Mutating an antibody Fv against a phage gp6-like head-tail connector protein

The target was a phage gp6-like head-tail connector protein: MDELLKEFKARMKIYHSSEDDNLKMILAASKEEIQSLVGMFDLTEYPRGKELIFERGRYAYNDQLEYFYPNFQESILNISIDLMSAGEDNGN

The starting antibody Fv, with its heavy (HC) and light (LC) chains each numbered sequentially, was: VH: DVQLQESGPSLVKPSQTLSLTCSVTGDSITFGMWSWIRKFPGNRLEYMGYVVFLGNTYYNPSLKSRISITRDTSKNQYYLDLNSVTTEDTATYYCANEMLGYWGQGTLVTVSA VL: DIVLTQSPATLSVTPGNSVSLSCRASQSVDDDLHWYQQKSHESPRLLIKYASLSMSGIPSRFSGSGSGTDFTLSINSVETEDFGMYFCQQSQQNPLTFGGGTKLEIK

All complexes were modeled and all binding outcomes were predicted from those models, so nothing here was measured.

The first mutant, LC Y50G, was a probable impairment relative to the starting design. In CDR-L2, LC Tyr50 had rested against target Met1, Ala28 and Glu32 and hydrogen-bonded to that glutamate. Glycine, with no side chain, kept no stable contact. A new hydrogen bond from HC Asn56 to target Ser80 apparently could not make up for the missing ring and hydroxyl, and the starting sequence remained the working design.

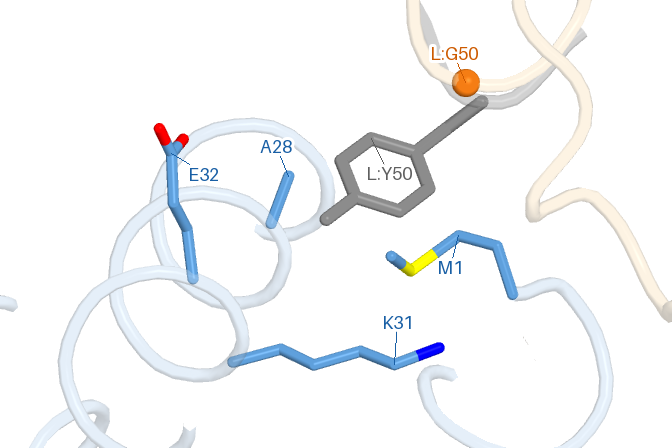
LC Y50G is shown with target Met1, Ala28, Lys31 and Glu32, with the old residue in gray, the new one in orange and the target's in blue. Throughout, dashed lines are the polar contacts of just the one model drawn; the description keeps to bonds found in a majority of the models.

Predicted binding deteriorated after HC G32L/L54D. Position 32 in CDR-H1 only grazed target Ser36 as either residue. In CDR-H2, Asp54 traded leucine's packing on target Leu77 for a hydrogen bond to target Ser80. Neighboring contacts also rearranged, with some gains, but HC Tyr50 lost its packing on target Met40. Putting a charge beside a hydrophobic surface may have been costly, although either mutation could have been responsible. Both were dropped.

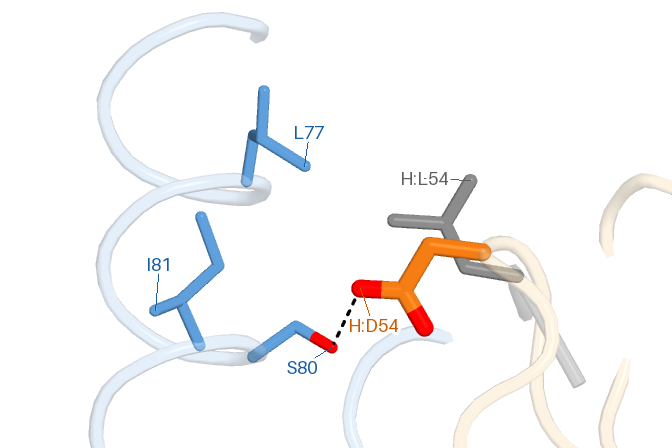
HC L54D is shown with target Leu77, Ser80 and Ile81.

Given HC G32D alone, the mutant was expected to fall short of the working design. Where glycine had merely brushed target Ser36, aspartate put a negative charge near target Glu33. Repulsion was the likely problem, outweighing new packing between HC Val52 and target Leu37, so the glycine stayed.

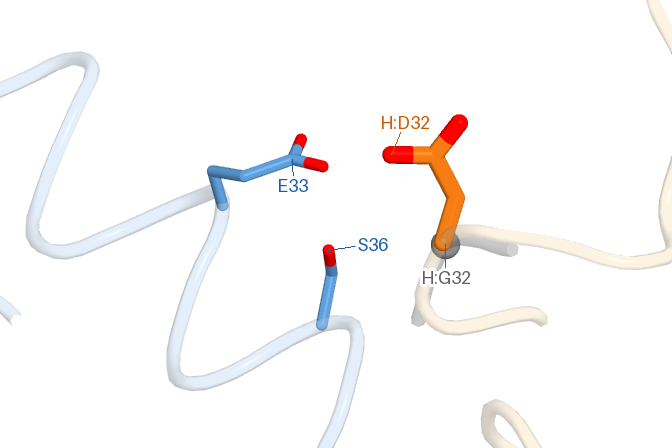
HC G32D is shown beside target Glu33 and Ser36.

With HC Y50K and LC D31I, binding would probably have been severely compromised. HC Tyr50, in CDR-H2, had lain against target Gly39 and Met40 and hydrogen-bonded to the Met40 backbone. LC Asp31, in CDR-L1, had bonded to the backbone of target Met1 and Asp2. Lysine lacks the flat ring and isoleucine the polar side chain that those contacts used. The mutant could not be placed reliably on the target, however, so its contacts were unknown, and it was discarded.

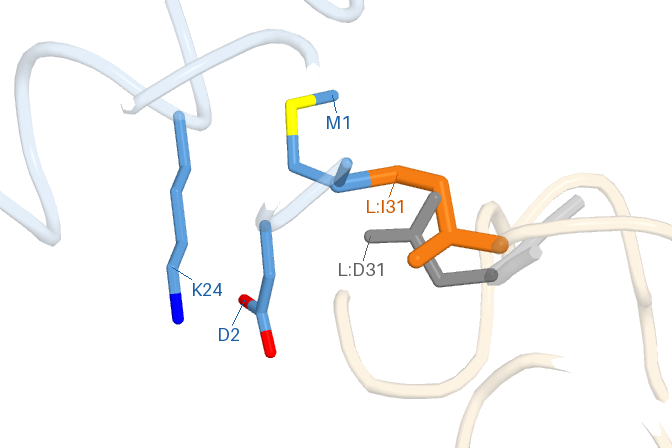
LC D31I is shown with target Met1, Asp2 and Lys24.

The HC M33L/F53W mutant was predicted to bind on par with the working design. In CDR-H1, Met33 had touched target Gln35, Gly39 and Met40, whereas leucine touched Ser36 and Met40. In CDR-H2, Trp53 kept phenylalanine's contact with target Leu37 and also reached Ile76. Both swaps preserved hydrophobic character, which may explain the tie, though opposing effects could have canceled. Neither was kept.

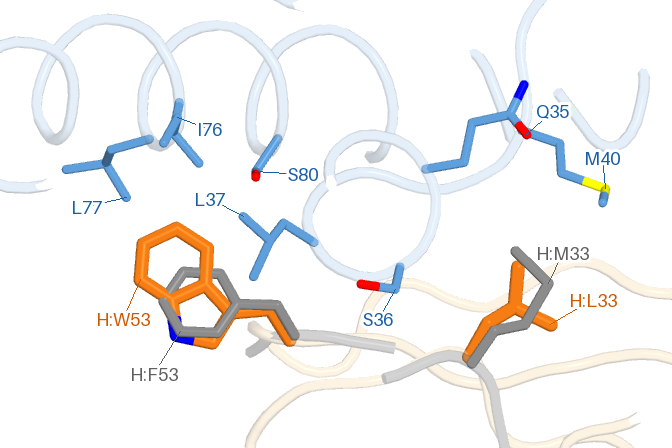
HC M33L/F53W is shown among target Gln35, Ser36, Leu37, Met40 and Ile76.

HC F31I was a probable wash. The CDR-H1 phenylalanine had leaned on target Leu37 and Tyr69, while isoleucine made no lasting contact. Gains elsewhere, HC Val52 against target Val38 and a hydrogen bond from HC Asn56 to target Ser80, may have compensated. The working design was unchanged.

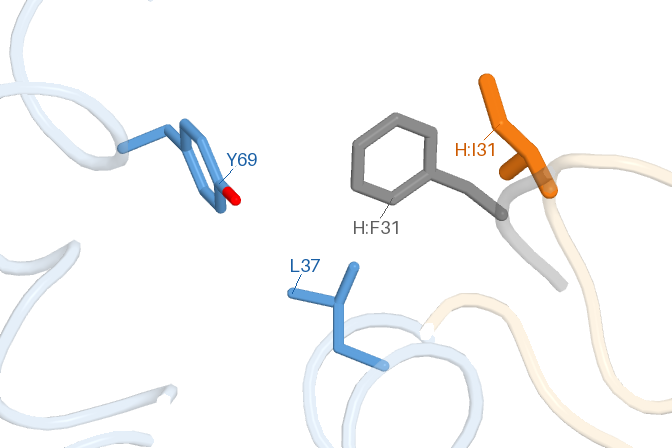
HC F31I is shown with target Leu37 and Tyr69.

Modeled binding improved after LC Q92K. The CDR-L3 glutamine had hardly reached target Met40, but lysine formed a salt bridge with Asp42 in the same target loop. A long, positive side chain seemed to suit this spot because it found an acidic partner while giving up almost nothing. HC Phe53 also gained packing on target Tyr69, as did LC Tyr50 on target Lys31. This mutant became the working design.

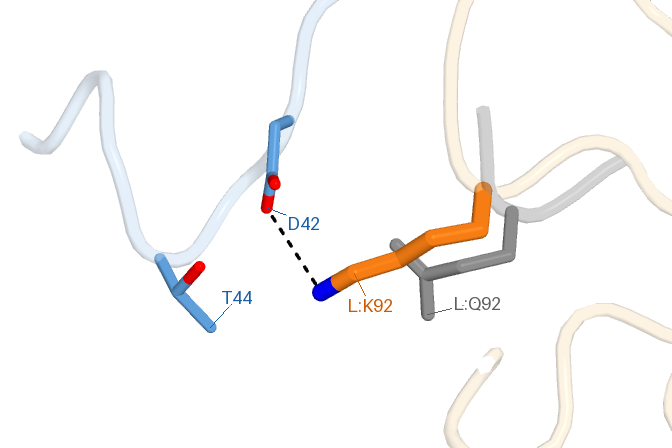
LC Q92K is shown with target Asp42 and Thr44.

Given HC Y50K and LC S91L, the next mutant was expected to fall far short of the new working design. LC Ser91, in CDR-L3, had only skimmed target Met40, while HC Tyr50 had both packed against that residue and bonded to its backbone. No trustworthy pose emerged. The recurrence of HC Y50K cast suspicion on losing the tyrosine, although the bulkier leucine could also have contributed. Neither mutation was carried forward.

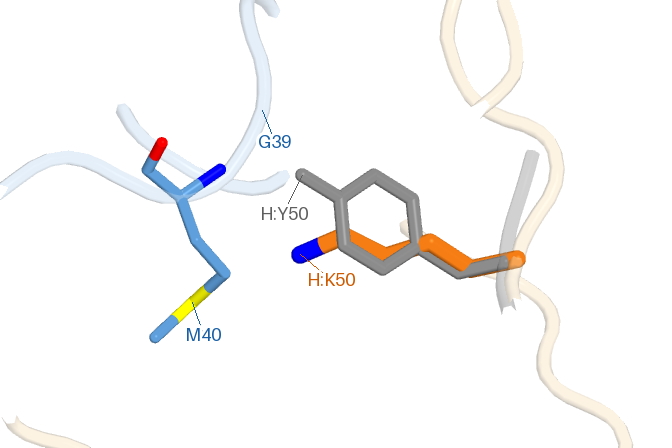
HC Y50K is shown with target Gly39 and Met40, with the mutant laid onto the earlier design's pose.

Had HC G32P/M33R/Y50R been adopted, binding would probably have been badly compromised. Pro32 settled against target Ser36, but the two arginines scarcely touched the target, where HC Met33 and Tyr50 had together covered Gln35, Ser36, Gly39 and Met40. The pose shifted, and hydrogen bonds from HC Phe53 and Asn56 to the target backbone disappeared. Long, charged side chains plausibly fitted this patch poorly, and proline may have distorted CDR-H1. All three were rejected.

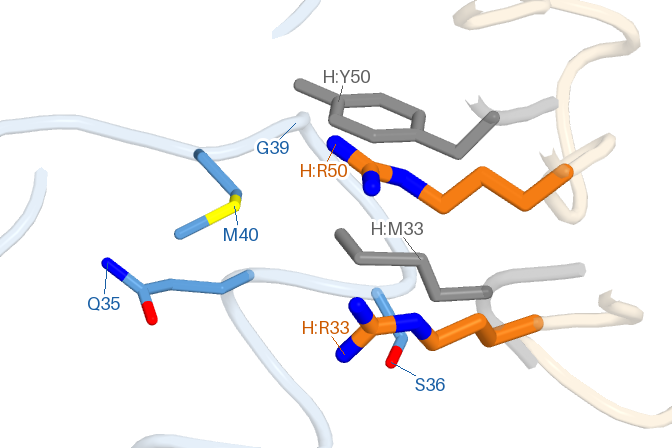
HC M33R/Y50R is shown with target Gln35, Ser36, Gly39 and Met40.

The mutant combining HC V52I and LC N94L was predicted to bind more strongly than the working design. In CDR-H2, Ile52 sat against target Ser36 and Val38, where valine had contacted Ser36, Leu37 and Gly39. In CDR-L3, Leu94 turned asparagine's glancing contact with target Met40 into proper packing, a natural match for methionine. A better hydrophobic fit presumably outweighed the lost contacts with target Gly39 and the Ser80 backbone. The pair entered the working design, their separate contributions unknown.

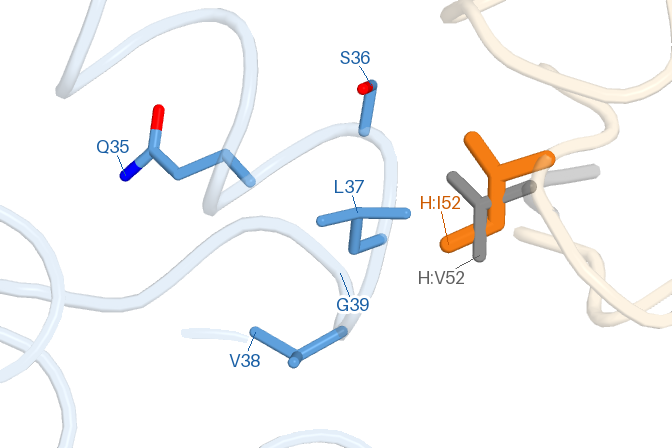
HC V52I is shown with target Gln35, Ser36, Leu37, Val38 and Gly39.

HC Y50D with LC L53F/P95I was a probable impairment, and a large one. HC Asp50 retained neither the packing nor the backbone hydrogen bond at target Met40, and HC Met33 and Ile52 lost contacts too. LC Phe53, in CDR-L2, touched target Lys24 and Met25 just as leucine had, and LC position 95 made no consistent contact either way. That pointed to HC Tyr50 again, without isolating it. The set was dropped.

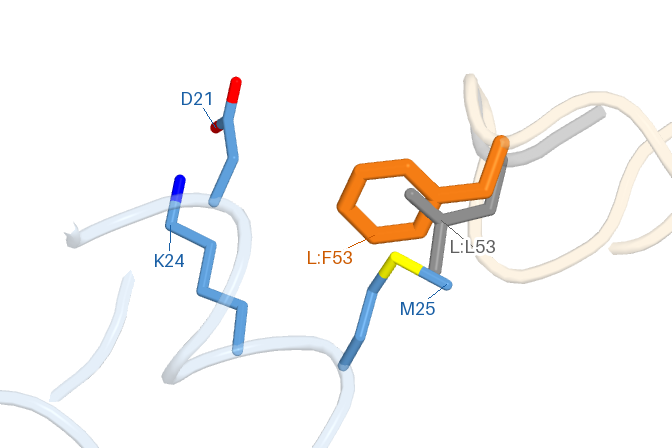
LC L53F is shown with target Asp21, Lys24 and Met25, with the old binder laid onto the new pose.

Computed binding deteriorated sharply after LC Y50E. Glutamate still touched target Met1 and even formed a salt bridge with Lys31, but it gave up tyrosine's packing on target Ala28 and Glu32 and the hydrogen bond to Glu32. Together with the glycine result, this suggested that broad coverage of the helix mattered more here than an added charge pair. The tyrosine stayed.

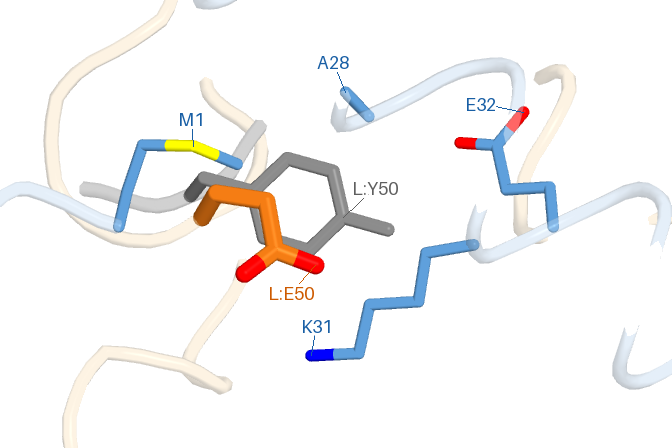
LC Y50E is shown with target Met1, Ala28, Lys31 and Glu32.

Given HC F31I again, now in the updated background, the mutant was expected to roughly equal the working design. This time isoleucine held on to target Leu37 and lost only Tyr69. Two similar results implied that the aromatic ring was dispensable, but the mutation offered no clear gain and was left out.

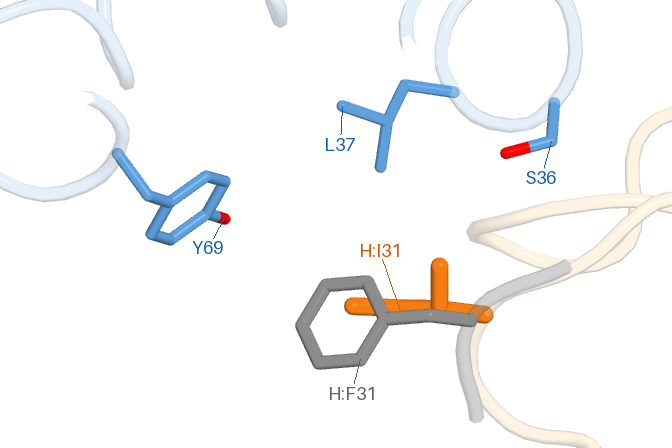
HC F31I is shown with target Ser36, Leu37 and Tyr69.

With HC L100K and LC L53M/Q93R, binding was predicted to be improved. LC Met53 kept leucine's contacts with target Lys24 and Met25 and added Ala28, perhaps because its flexible, unbranched chain could follow the helix. HC Leu100, in CDR-H3, had only grazed target Glu32, and neither HC Lys100 nor LC Arg93 engaged the target steadily, though their charge might have complemented this acidic protein from a distance. Packing also appeared between HC Asn56 and target Met84, and between LC Lys92 and target Asp42. No single mutation could be credited, and all three joined the working design.

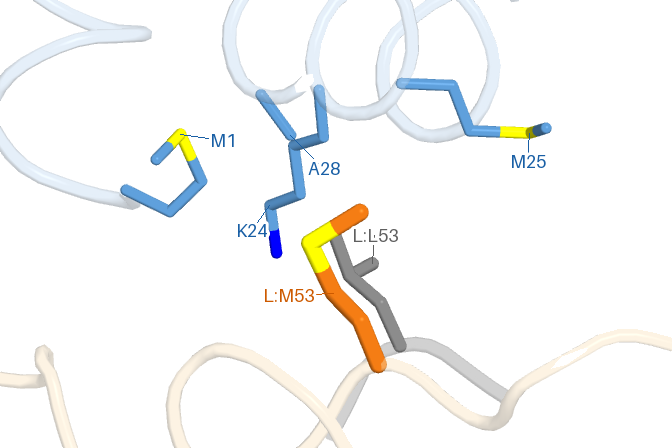
LC L53M is shown with target Met1, Lys24, Met25 and Ala28.

The mutant with HC M33F and LC D31M was expected to show weaker binding than the working design. HC Phe33 touched target Gln35, Ser36 and Met40, as methionine had. LC Met31 stayed against target Met1 but lost aspartate's hydrogen bond to its backbone. LC Tyr50 also came away from target Lys31, while LC Leu96 gained contact with target Met40. The missing hydrogen bond or the stiffer ring could have been responsible, and neither mutation was kept.

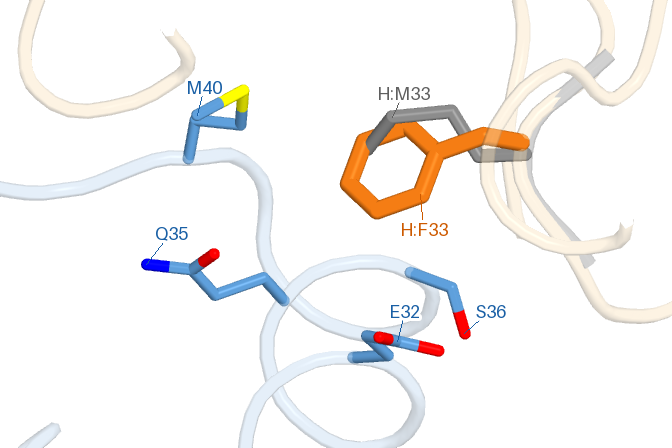
HC M33F is shown with target Glu32, Gln35, Ser36 and Met40.

The best design overall carried HC V52I/L100K and LC L53M/Q92K/Q93R/N94L. It had a confidently modeled interface and was predicted to bind far better than the start. Its sequence was: VH: DVQLQESGPSLVKPSQTLSLTCSVTGDSITFGMWSWIRKFPGNRLEYMGYVIFLGNTYYNPSLKSRISITRDTSKNQYYLDLNSVTTEDTATYYCANEMKGYWGQGTLVTVSA VL: DIVLTQSPATLSVTPGNSVSLSCRASQSVDDDLHWYQQKSHESPRLLIKYASMSMSGIPSRFSGSGSGTDFTLSINSVETEDFGMYFCQQSKRLPLTFGGGTKLEIK

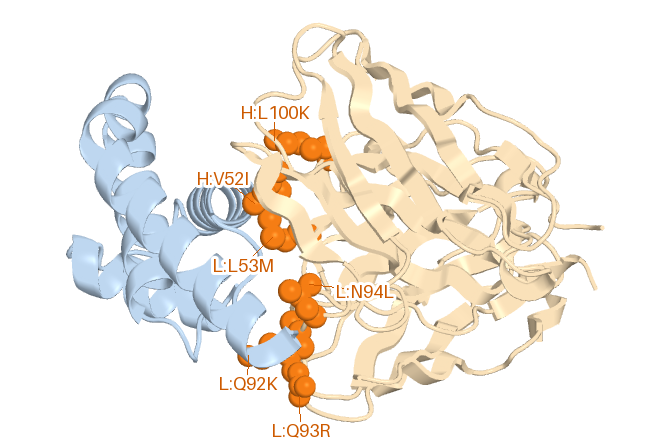
The whole final complex is shown with the target in pale blue, the binder in pale orange and the side chains that differ from the start as orange spheres.

Taken together, the predictions favored a tyrosine at position 50 of each chain. LC Tyr50 covered the target helix around Ala28 and Glu32, and both single replacements fared worse. HC Tyr50 held target Met40 through packing and a backbone hydrogen bond. Every mutant that put a charge there fared far worse, although each carried other mutations too.

Around those tyrosines, the models favored hydrophobic side chains: HC Met33, Ile52 and Phe53 with LC Leu94 along target Gln35 to Met40, and LC Met53 against target Lys24, Met25 and Ala28. HC position 31 tolerated phenylalanine or isoleucine. Charge looked most useful where it found a partner without displacing packing, as with LC Lys92 at target Asp42, the only gain traced to a single mutation. The salt bridges from LC Asp32 to target Lys31 and from LC Lys49 to target Glu32 persisted but were never tested. The predictions argued against replacing either tyrosine or placing an acid at HC position 32 near target Glu33 and, more tentatively, against giving up HC Leu54 or the hydrogen bond from LC Asp31.